# Side-chain swaps in a minibinder against Arabidopsis CRK38

The target is a Gnk2-homologous domain of cysteine-rich receptor-like protein kinase 38 from Arabidopsis thaliana.

Target sequence: PSPVAIDTFAKNMTLFRQEWEAMVDRTLEAVTIDNSTTVLKYYGALKSEFSEFPNVYMMMQCTPDINSGACKRCLQASVTYFRDQNWGRQGGGICRPSCVFRWEFYPF

Starting minibinder sequence: MRKRRLIRELEAELRRLAKKLREGEFTDEDRLALRAVEWQLKRILKRYGFSREEAEALIAAFKKYWKEMGLDD

Computed backbone of the complex, before any changes:
Amino acid sequence: PSPVAIDTFAKNMTLFRQEWEAMVDRTLEAVTIDNSTTVLKYYGALKSEFSEFPNVYMMMQCTPDINSGACKRCLQASVTYFRDQNWGRQGGGICRPSCVFRWEFYPF
Amino acid sequence: MRKRRLIRELEAELRRLAKKLREGEFTDEDRLALRAVEWQLKRILKRYGFSREEAEALIAAFKKYWKEMGLDD
Repeated sequence: PSPVAIDTFAKNMTLFRQEWEAMVDRTLEAVTIDNSTTVLKYYGALKSEFSEFPNVYMMMQCTPDINSGACKRCLQASVTYFRDQNWGRQGGGICRPSCVFRWEFYPF
Repeated sequence: MRKRRLIRELEAELRRLAKKLREGEFTDEDRLALRAVEWQLKRILKRYGFSREEAEALIAAFKKYWKEMGLDD
């Protein structure tokens, strides 16, 4: 897919942004609750139905060697980067040394 | 960080996901979890004192296990 932003894929981009931001918040909260394994203690993934899109998938993950505050800051910075540099794309991800953020319209 | 423990935990998660796939219980969320295992393996091998030779061997072992279990990707 092209790196050039296409900013009208939804009829109501304001509503899409609002739903997307809510999903970001829920996924960030999920990252701190996973207790299924030590190596995946900072992992959150959600599937959600948006008003215009039946499936949106979002995933966040941090490496286990950082504390929860650092994990949250890394993920927040990654989401901010996507907002600033990639908004308008129909999905994508930001990969940093200690964390990854990704969302798509399909289960990736 | 105890790097060998982390690798064993990733193996355990991969086996859990493979069991769900064989049993027909593999969900969209499980697919995302599989991607998370893959990402985390690459990060741990890069950050936690594995030599290049050790990392290549572990990646190969995971890929072989992945193929033996019939997982795509």

Nothing here was measured experimentally; all structures and binding effects are computational predictions.

## Round 1

With E9->D/R43->H/I44->V/R47->M, computed binding goes down sharply, and the starting sequence remains the working design. Binder E9, R43 and R47 originally hydrogen-bond to the target backbone at V39, R96 and P97, respectively, and R47 also forms a salt bridge with target D65. Shorter replacements may not reach these partners, but the variant has no reliable bound model and no single swap can be blamed.

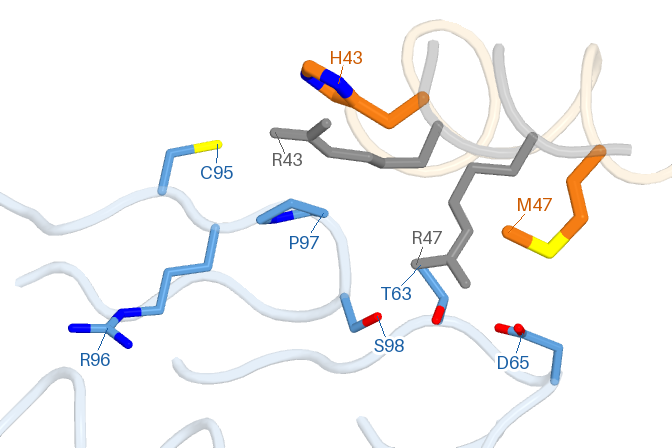
R47->M and R43->H near target T63, D65, R96 and P97, with old side chains gray, new ones orange and target residues blue. The close-ups each come from a single predicted structure, whose polar contacts are dashed; the discussion ignores those that don't recur across predictions.

## Round 2

L6->M/D28->I/Q40->I/R43->E makes the modelled interaction much weaker and is discarded. The binder can no longer be placed with confidence. Isoleucine cannot reproduce the side-chain hydrogen bonds of binder Q40, whose target partners are V39, Q61 and C62. That loss may contribute, as may the charge reversal at binder position 43.

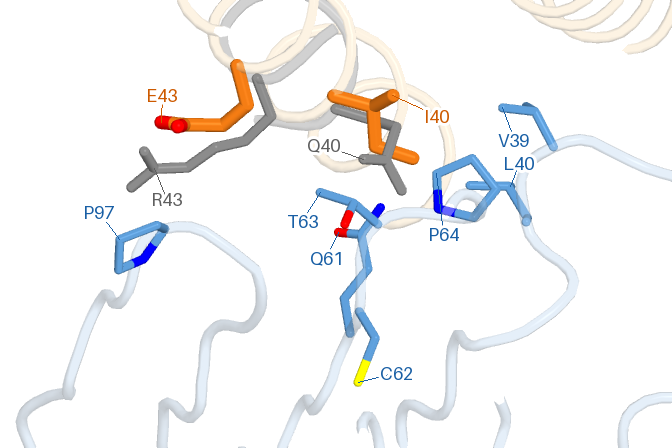
Q40->I and R43->E beside target V39, Q61, C62, T63 and P97.

## Round 3

After E9->L/D28->N/L32->I/R35->K, computed binding falls steeply, so the working design stays. Binder D28, L32 and R35 normally line up along helix 2 against target Y57, P107 and F108. Even conservative swaps could disturb that fit, although the loss of binder E9 might suffice. The predicted complex is too uncertain to distinguish these explanations.

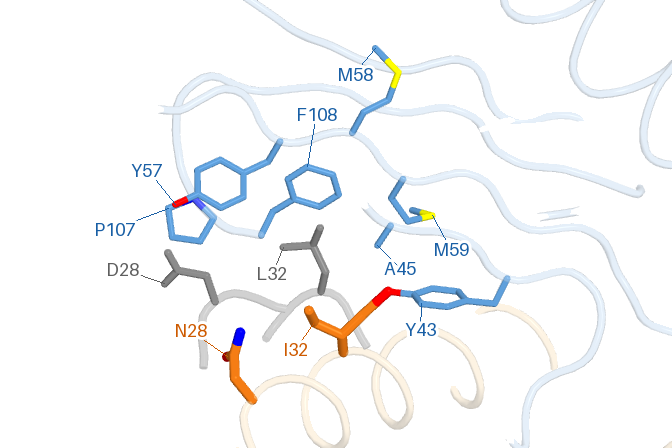
L32->I and D28->N with target A45, Y57, P107 and F108.

## Round 4

The single swap L6->Y weakens the modelled interaction and is not kept. In helix 1, leucine rests against target V39 and P64, whereas tyrosine retains only V39. Binder E9 also loses its hydrogen bond, and binder R31 and L32 lose packing against target P107 and Y57, respectively. The larger ring may shift how the whole binder sits.

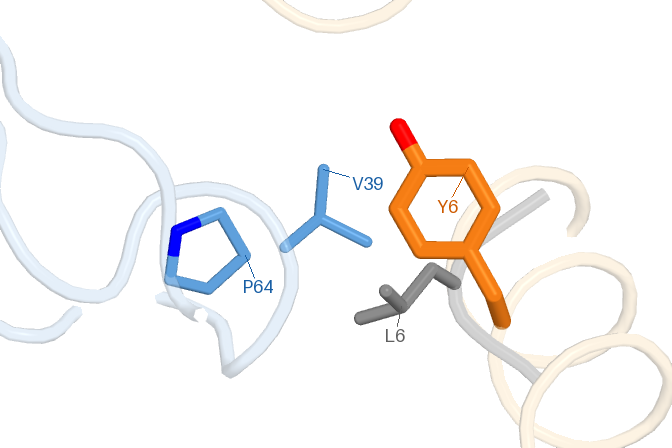
L6->Y next to target V39 and P64.

## Round 5

E9->I sends computed binding far down and is rejected. The glutamate, in helix 1, lies against target T38 and V39 and hydrogen-bonds to the V39 backbone. Isoleucine offers a nonpolar surface with no side-chain acceptor, which suggests that the polar contact matters, though no dependable structure shows its new surroundings.

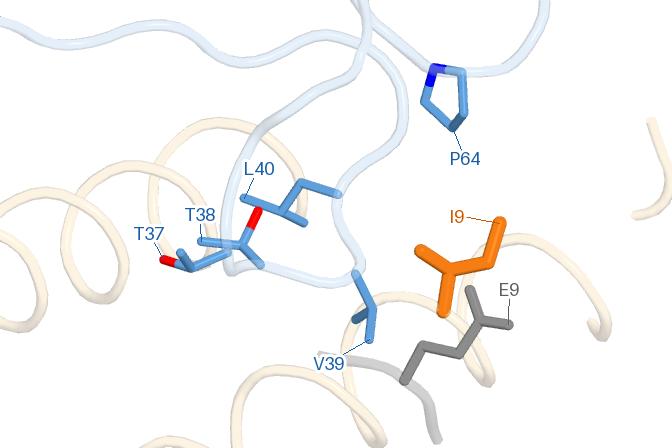
E9->I alongside target T37, T38 and V39.

## Round 6

The modelled interaction gets much weaker with R31->V, and arginine stays. Binder R31 reaches from helix 2 to target P107 and F108, touching both and hydrogen-bonding to the P107 backbone. The variant's placement is unresolved, but valine has no side-chain donor and is probably too short to cover this loop.

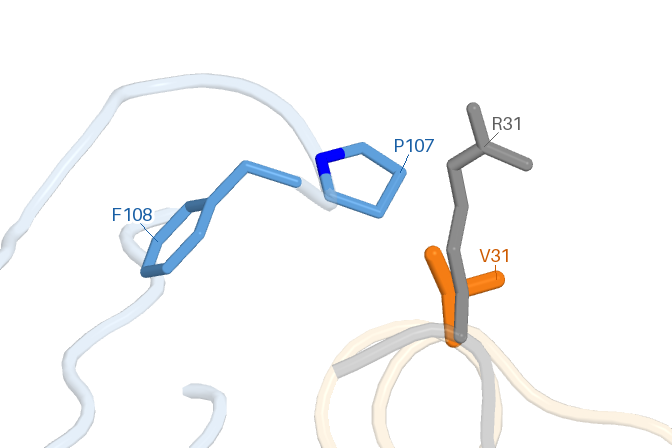
R31->V beside target P107 and F108.

## Round 7

D28->W leaves computed binding about level, and the working design keeps aspartate. That residue forms a salt bridge with target K47 and a hydrogen bond with target Y57. Tryptophan instead lies across target A45, L46, K47 and Y57, while binder L32 loses its Y57 contact. Broader packing on these strands may compensate for the missing polar bonds.

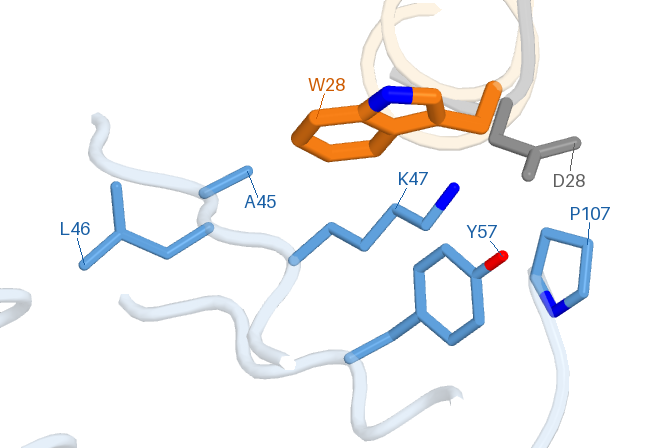
D28->W with target A45, L46, K47, Y57 and P107.

## Round 8

Computed binding goes down with Q40->L, which is set aside. Glutamine, in helix 2, hydrogen-bonds to target Q61 and to the target backbone at V39 and C62. Leucine fits against target V39, Q61 and T63 without those bonds, and binder L32 loses touch with target P107. In this background, nonpolar contact apparently does not repay the loss.

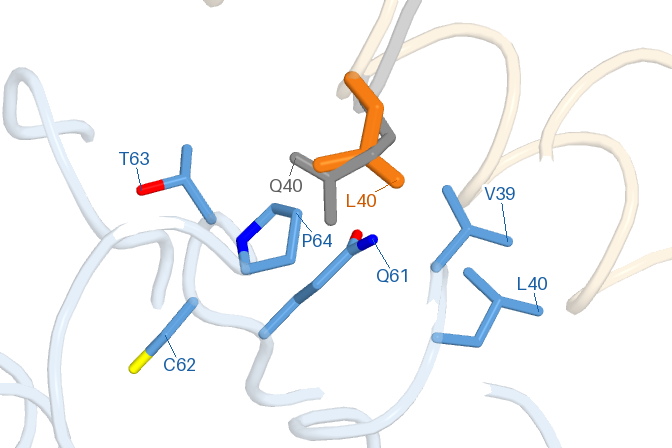
Q40->L among target V39, Q61, C62 and T63.

## Round 9

L6->F greatly weakens the modelled interaction and is dropped. Leucine's contacts with target V39 and P64 give way to an uncertain binding arrangement. Together with round 4, this suggests that a rigid aromatic ring, with or without a hydroxyl, is hard to accommodate here in the current working design.

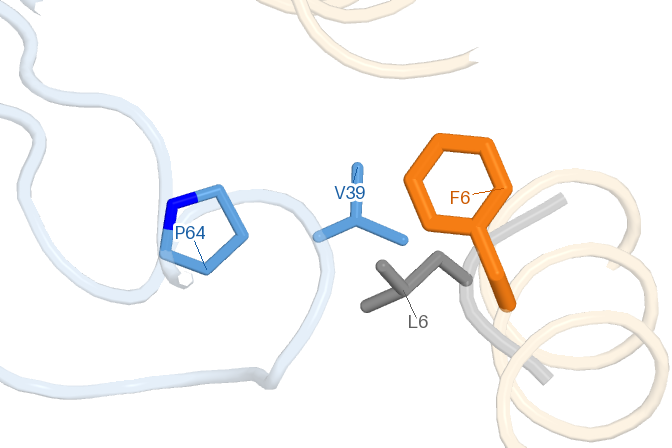
L6->F next to target V39 and P64.

## Round 10

With E29->N/R31->F/A33->L/R35->P, computed binding drops a long way, and none of the swaps is retained. Both arginines that hydrogen-bond to the target backbone at P107 and F108 are removed, and proline may also distort helix 2. Either effect is plausible, but there is no trustworthy complex to inspect.

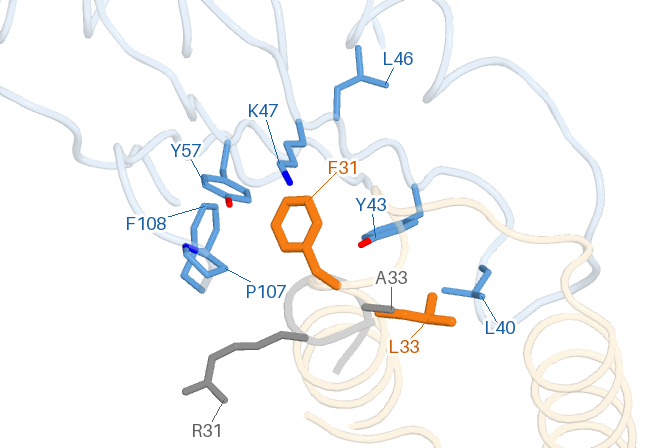
R31->F and A33->L near target L40, Y43, P107 and F108.

## Round 11

R47->Y makes the modelled interaction far weaker, leaving the working design unchanged. At the end of helix 2, arginine pairs with target D65 and hydrogen-bonds to target S98 and the P97 backbone. The tyrosine variant cannot be positioned reliably; losing the positive charge beside an aspartate is a likely cost.

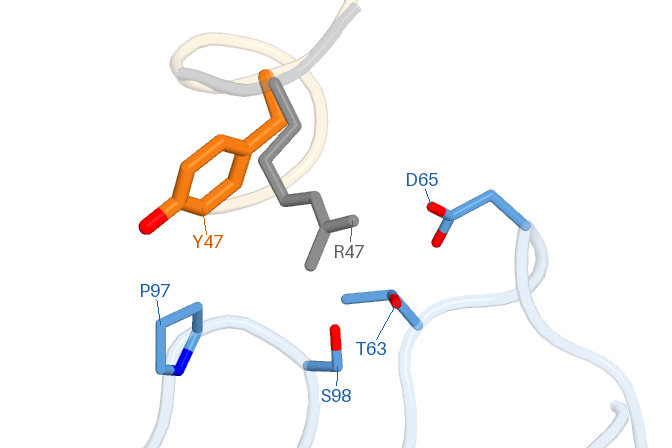
R47->Y with target T63, D65, P97 and S98.

## Round 12

Computed binding goes down heavily after E9->T/A33->N/A36->N/R47->T, and the set is discarded. It removes binder E9 and R47, both already sensitive to single swaps. Asparagine could also crowd the site where binder A36 approaches target Y43 and Q61, although the model is too uncertain to show this.

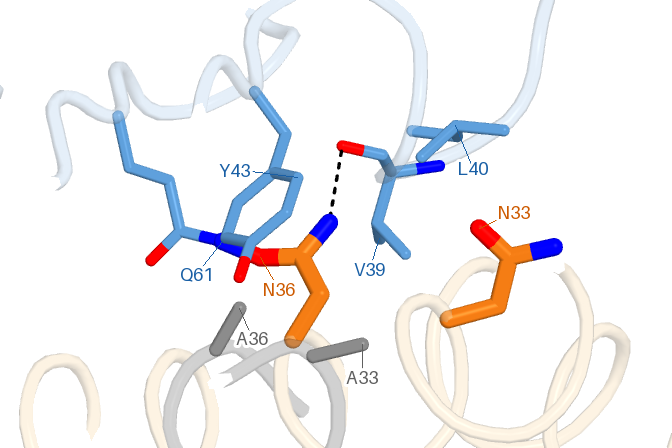
A36->N and A33->N beside target V39, L40, Y43 and Q61.

## Round 13

E9->K yields a much weaker modelled interaction, so glutamate remains. No well-defined complex emerges. Lysine is long and charged, but like isoleucine its side chain cannot accept a hydrogen bond from the target V39 backbone. Both results fit a need for an acceptor at this position.

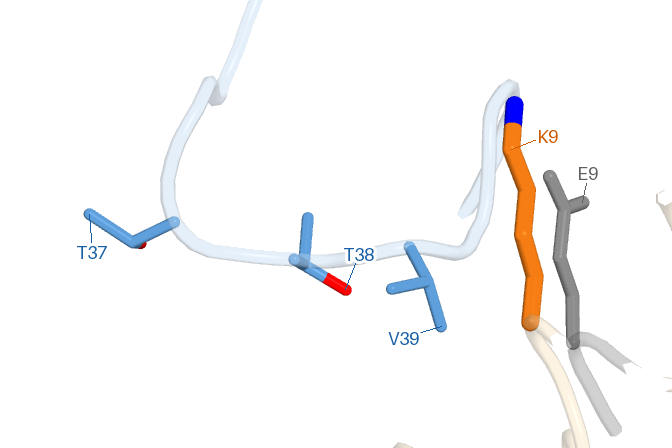
E9->K alongside target T37, T38 and V39.

## Round 14

With W39->E, computed binding goes down and the swap is rejected. Tryptophan spreads from helix 2 over target Q61, T63, C95, C99 and V100, whereas glutamate only grazes Q61 and C95. Binder R43 trades packing on target P97 for V100, binder R35 gains target M59, and binder L32 loses target F108. These adjustments seem unable to replace the broad indole surface.

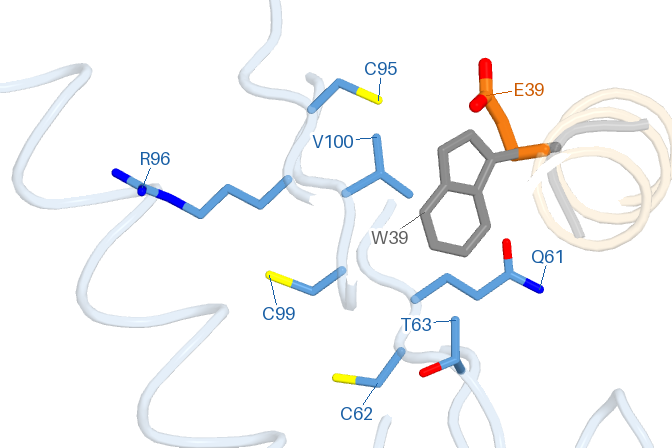
W39->E among target Q61, T63, C95, C99 and V100.

## Round 15

R47->K makes the modelled interaction stronger and enters the working design. Lysine preserves the salt bridge to target D65 and the hydrogen bond to target S98. It gives up the bond to the target P97 backbone, but bonds to target T63 and nestles against T63 and D65. Elsewhere, binder A36 loses its backbone hydrogen bond to target Q61. The compact ammonium group may suit these loops better than arginine's broad guanidinium, while keeping the charge that tyrosine lacks.

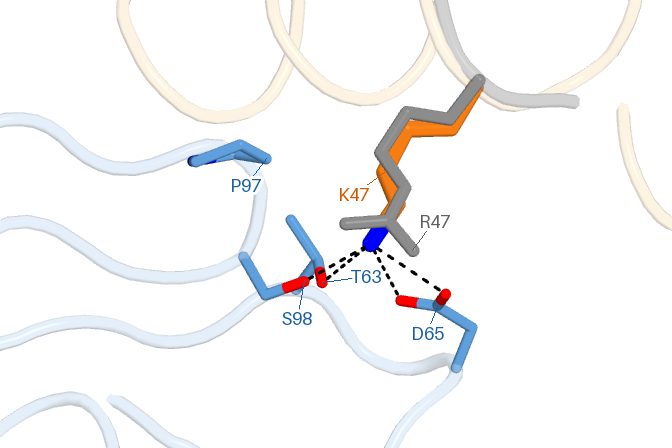
R47->K with target T63, D65, P97 and S98.

## Round 16

Repeating L6->Y on the new working design drives computed binding far down, and leucine is retained. Here leucine touches target T38, V39 and P64, while the tyrosine variant has no credible placement. The penalty is larger than in round 4, suggesting that tolerance of the ring depends on the rest of the binder.

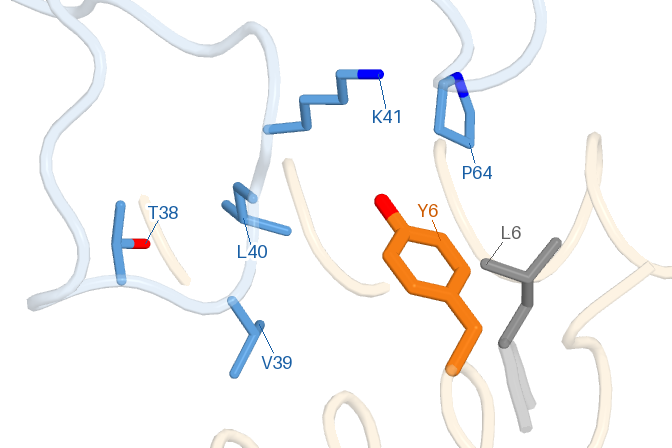
L6->Y near target T38, V39, L40 and P64.

## Round 17

With L6->Y/A33->R/Q40->L/W66->F, computed binding goes up, and all four swaps join the working design. Binder Y6 now touches both target V39 and P64, though not T38. Binder R33 keeps alanine's backbone hydrogen bond to target Y43 and adds packing against target L40 and Y43. Binder L40 retains contact with target Q61 but lacks glutamine's hydrogen bonds, and binder L32 gains target M59. Position 66, in binder helix 3, makes no persistent target contact before or after.

L6->Y and Q40->L each lower computed binding when tried alone in earlier rounds. The added packing of R33 might help accommodate them, but no variant isolates it, so the gain belongs to the combination.

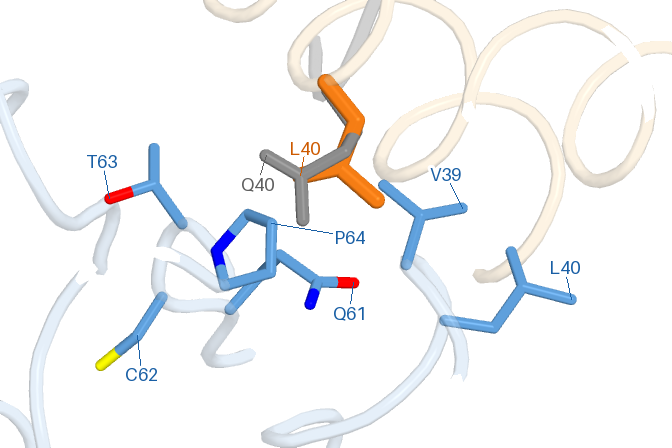
Q40->L among target V39, Q61, C62 and T63.

## Round 18

L10->Y/R31->Q/R35->V/L40->A leaves the modelled interaction much weaker and is not adopted. Binder position 10 shifts its contact from target V39 to target L40. Binder Q31 bonds to the target F108 backbone but loses P107, while binder V35 only brushes target M59 and F108 and lacks arginine's hydrogen bond. Binder A40 still touches target Q61.

Although binder W39 gains target C95, binder E9 loses its hydrogen bond. A looser hold on two separate target loops could explain the decline.

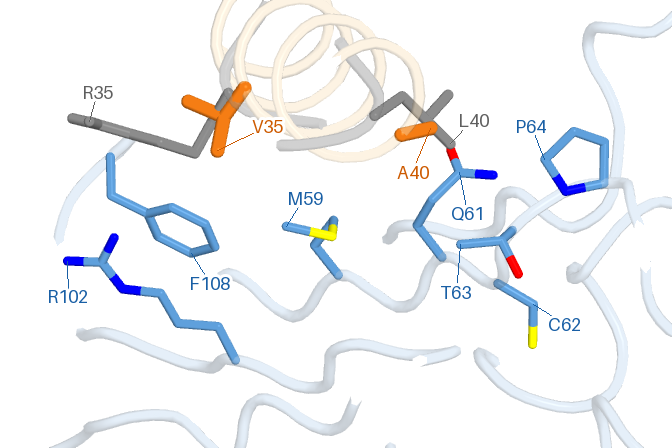
Binder L40->A and R35->V with target M59, Q61, R102 and F108.

## Round 19

Computed binding goes down with E11->K, so the working design stands. Neither residue at this helix 1 position contacts the target consistently. Binder L32 loses target M59, and binder K47 loses its hydrogen bond to target S98, but the contacts do not explain how the charge reversal produces these changes.

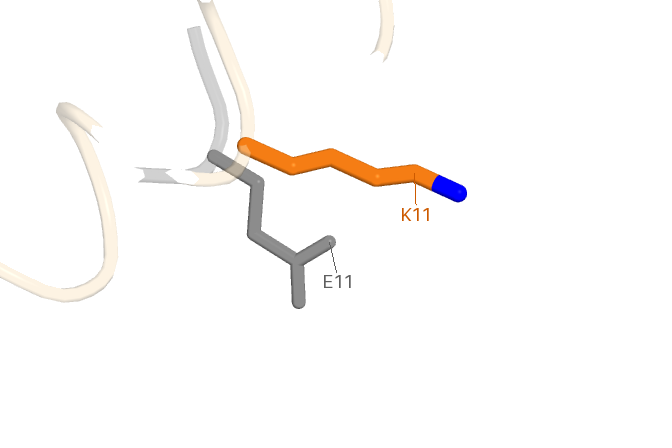
E11->K, with no target residue near enough to draw.

## Final design and target preferences

The best design is that of round 17, carrying L6->Y/A33->R/Q40->L/R47->K/W66->F. Its modelled interaction is far stronger than that of the starting design, and its interface is predicted with confidence.

Final sequence: MRKRRYIRELEAELRRLAKKLREGEFTDEDRLRLRAVEWLLKRILKKYGFSREEAEALIAAFKKYFKEMGLDD

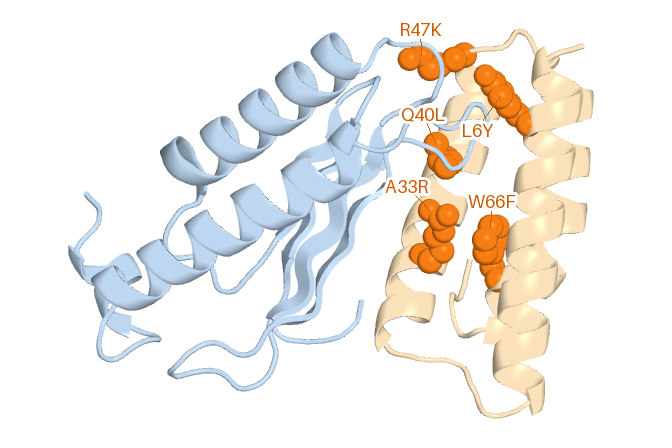
The final complex, with the target pale blue, the binder pale orange and side chains that differ from the start as orange spheres.

The predictions favor nonpolar packing from helix 2, flanked by polar links to the target's loops. Binder W39 supplies a broad aromatic surface over target Q61, T63, C99 and V100, and binder L32 sits among target A45, Y57, M59, P107 and F108. Around them, the preferred binder residues are glutamate at 9 for the target V39 backbone, arginine at 31 for target P107 and F108, and a positive charge at 47, lysine ahead of arginine, for target D65. Binder R35 and R43 also bond to loop backbones, although they, like L32, are changed only in groups.

Binder position 28 accepts either aspartate or tryptophan with similar computed binding. Binder Y6 and L40 are favored only in combination, alongside R33, K47 and F66. The predictions argue against introducing an aromatic ring at 6 or leucine at 40 alone, trading W39 for a smaller acidic residue, reversing the charge at 11, or removing the polar groups through which positions 9, 31 and 47 hold the target's loops.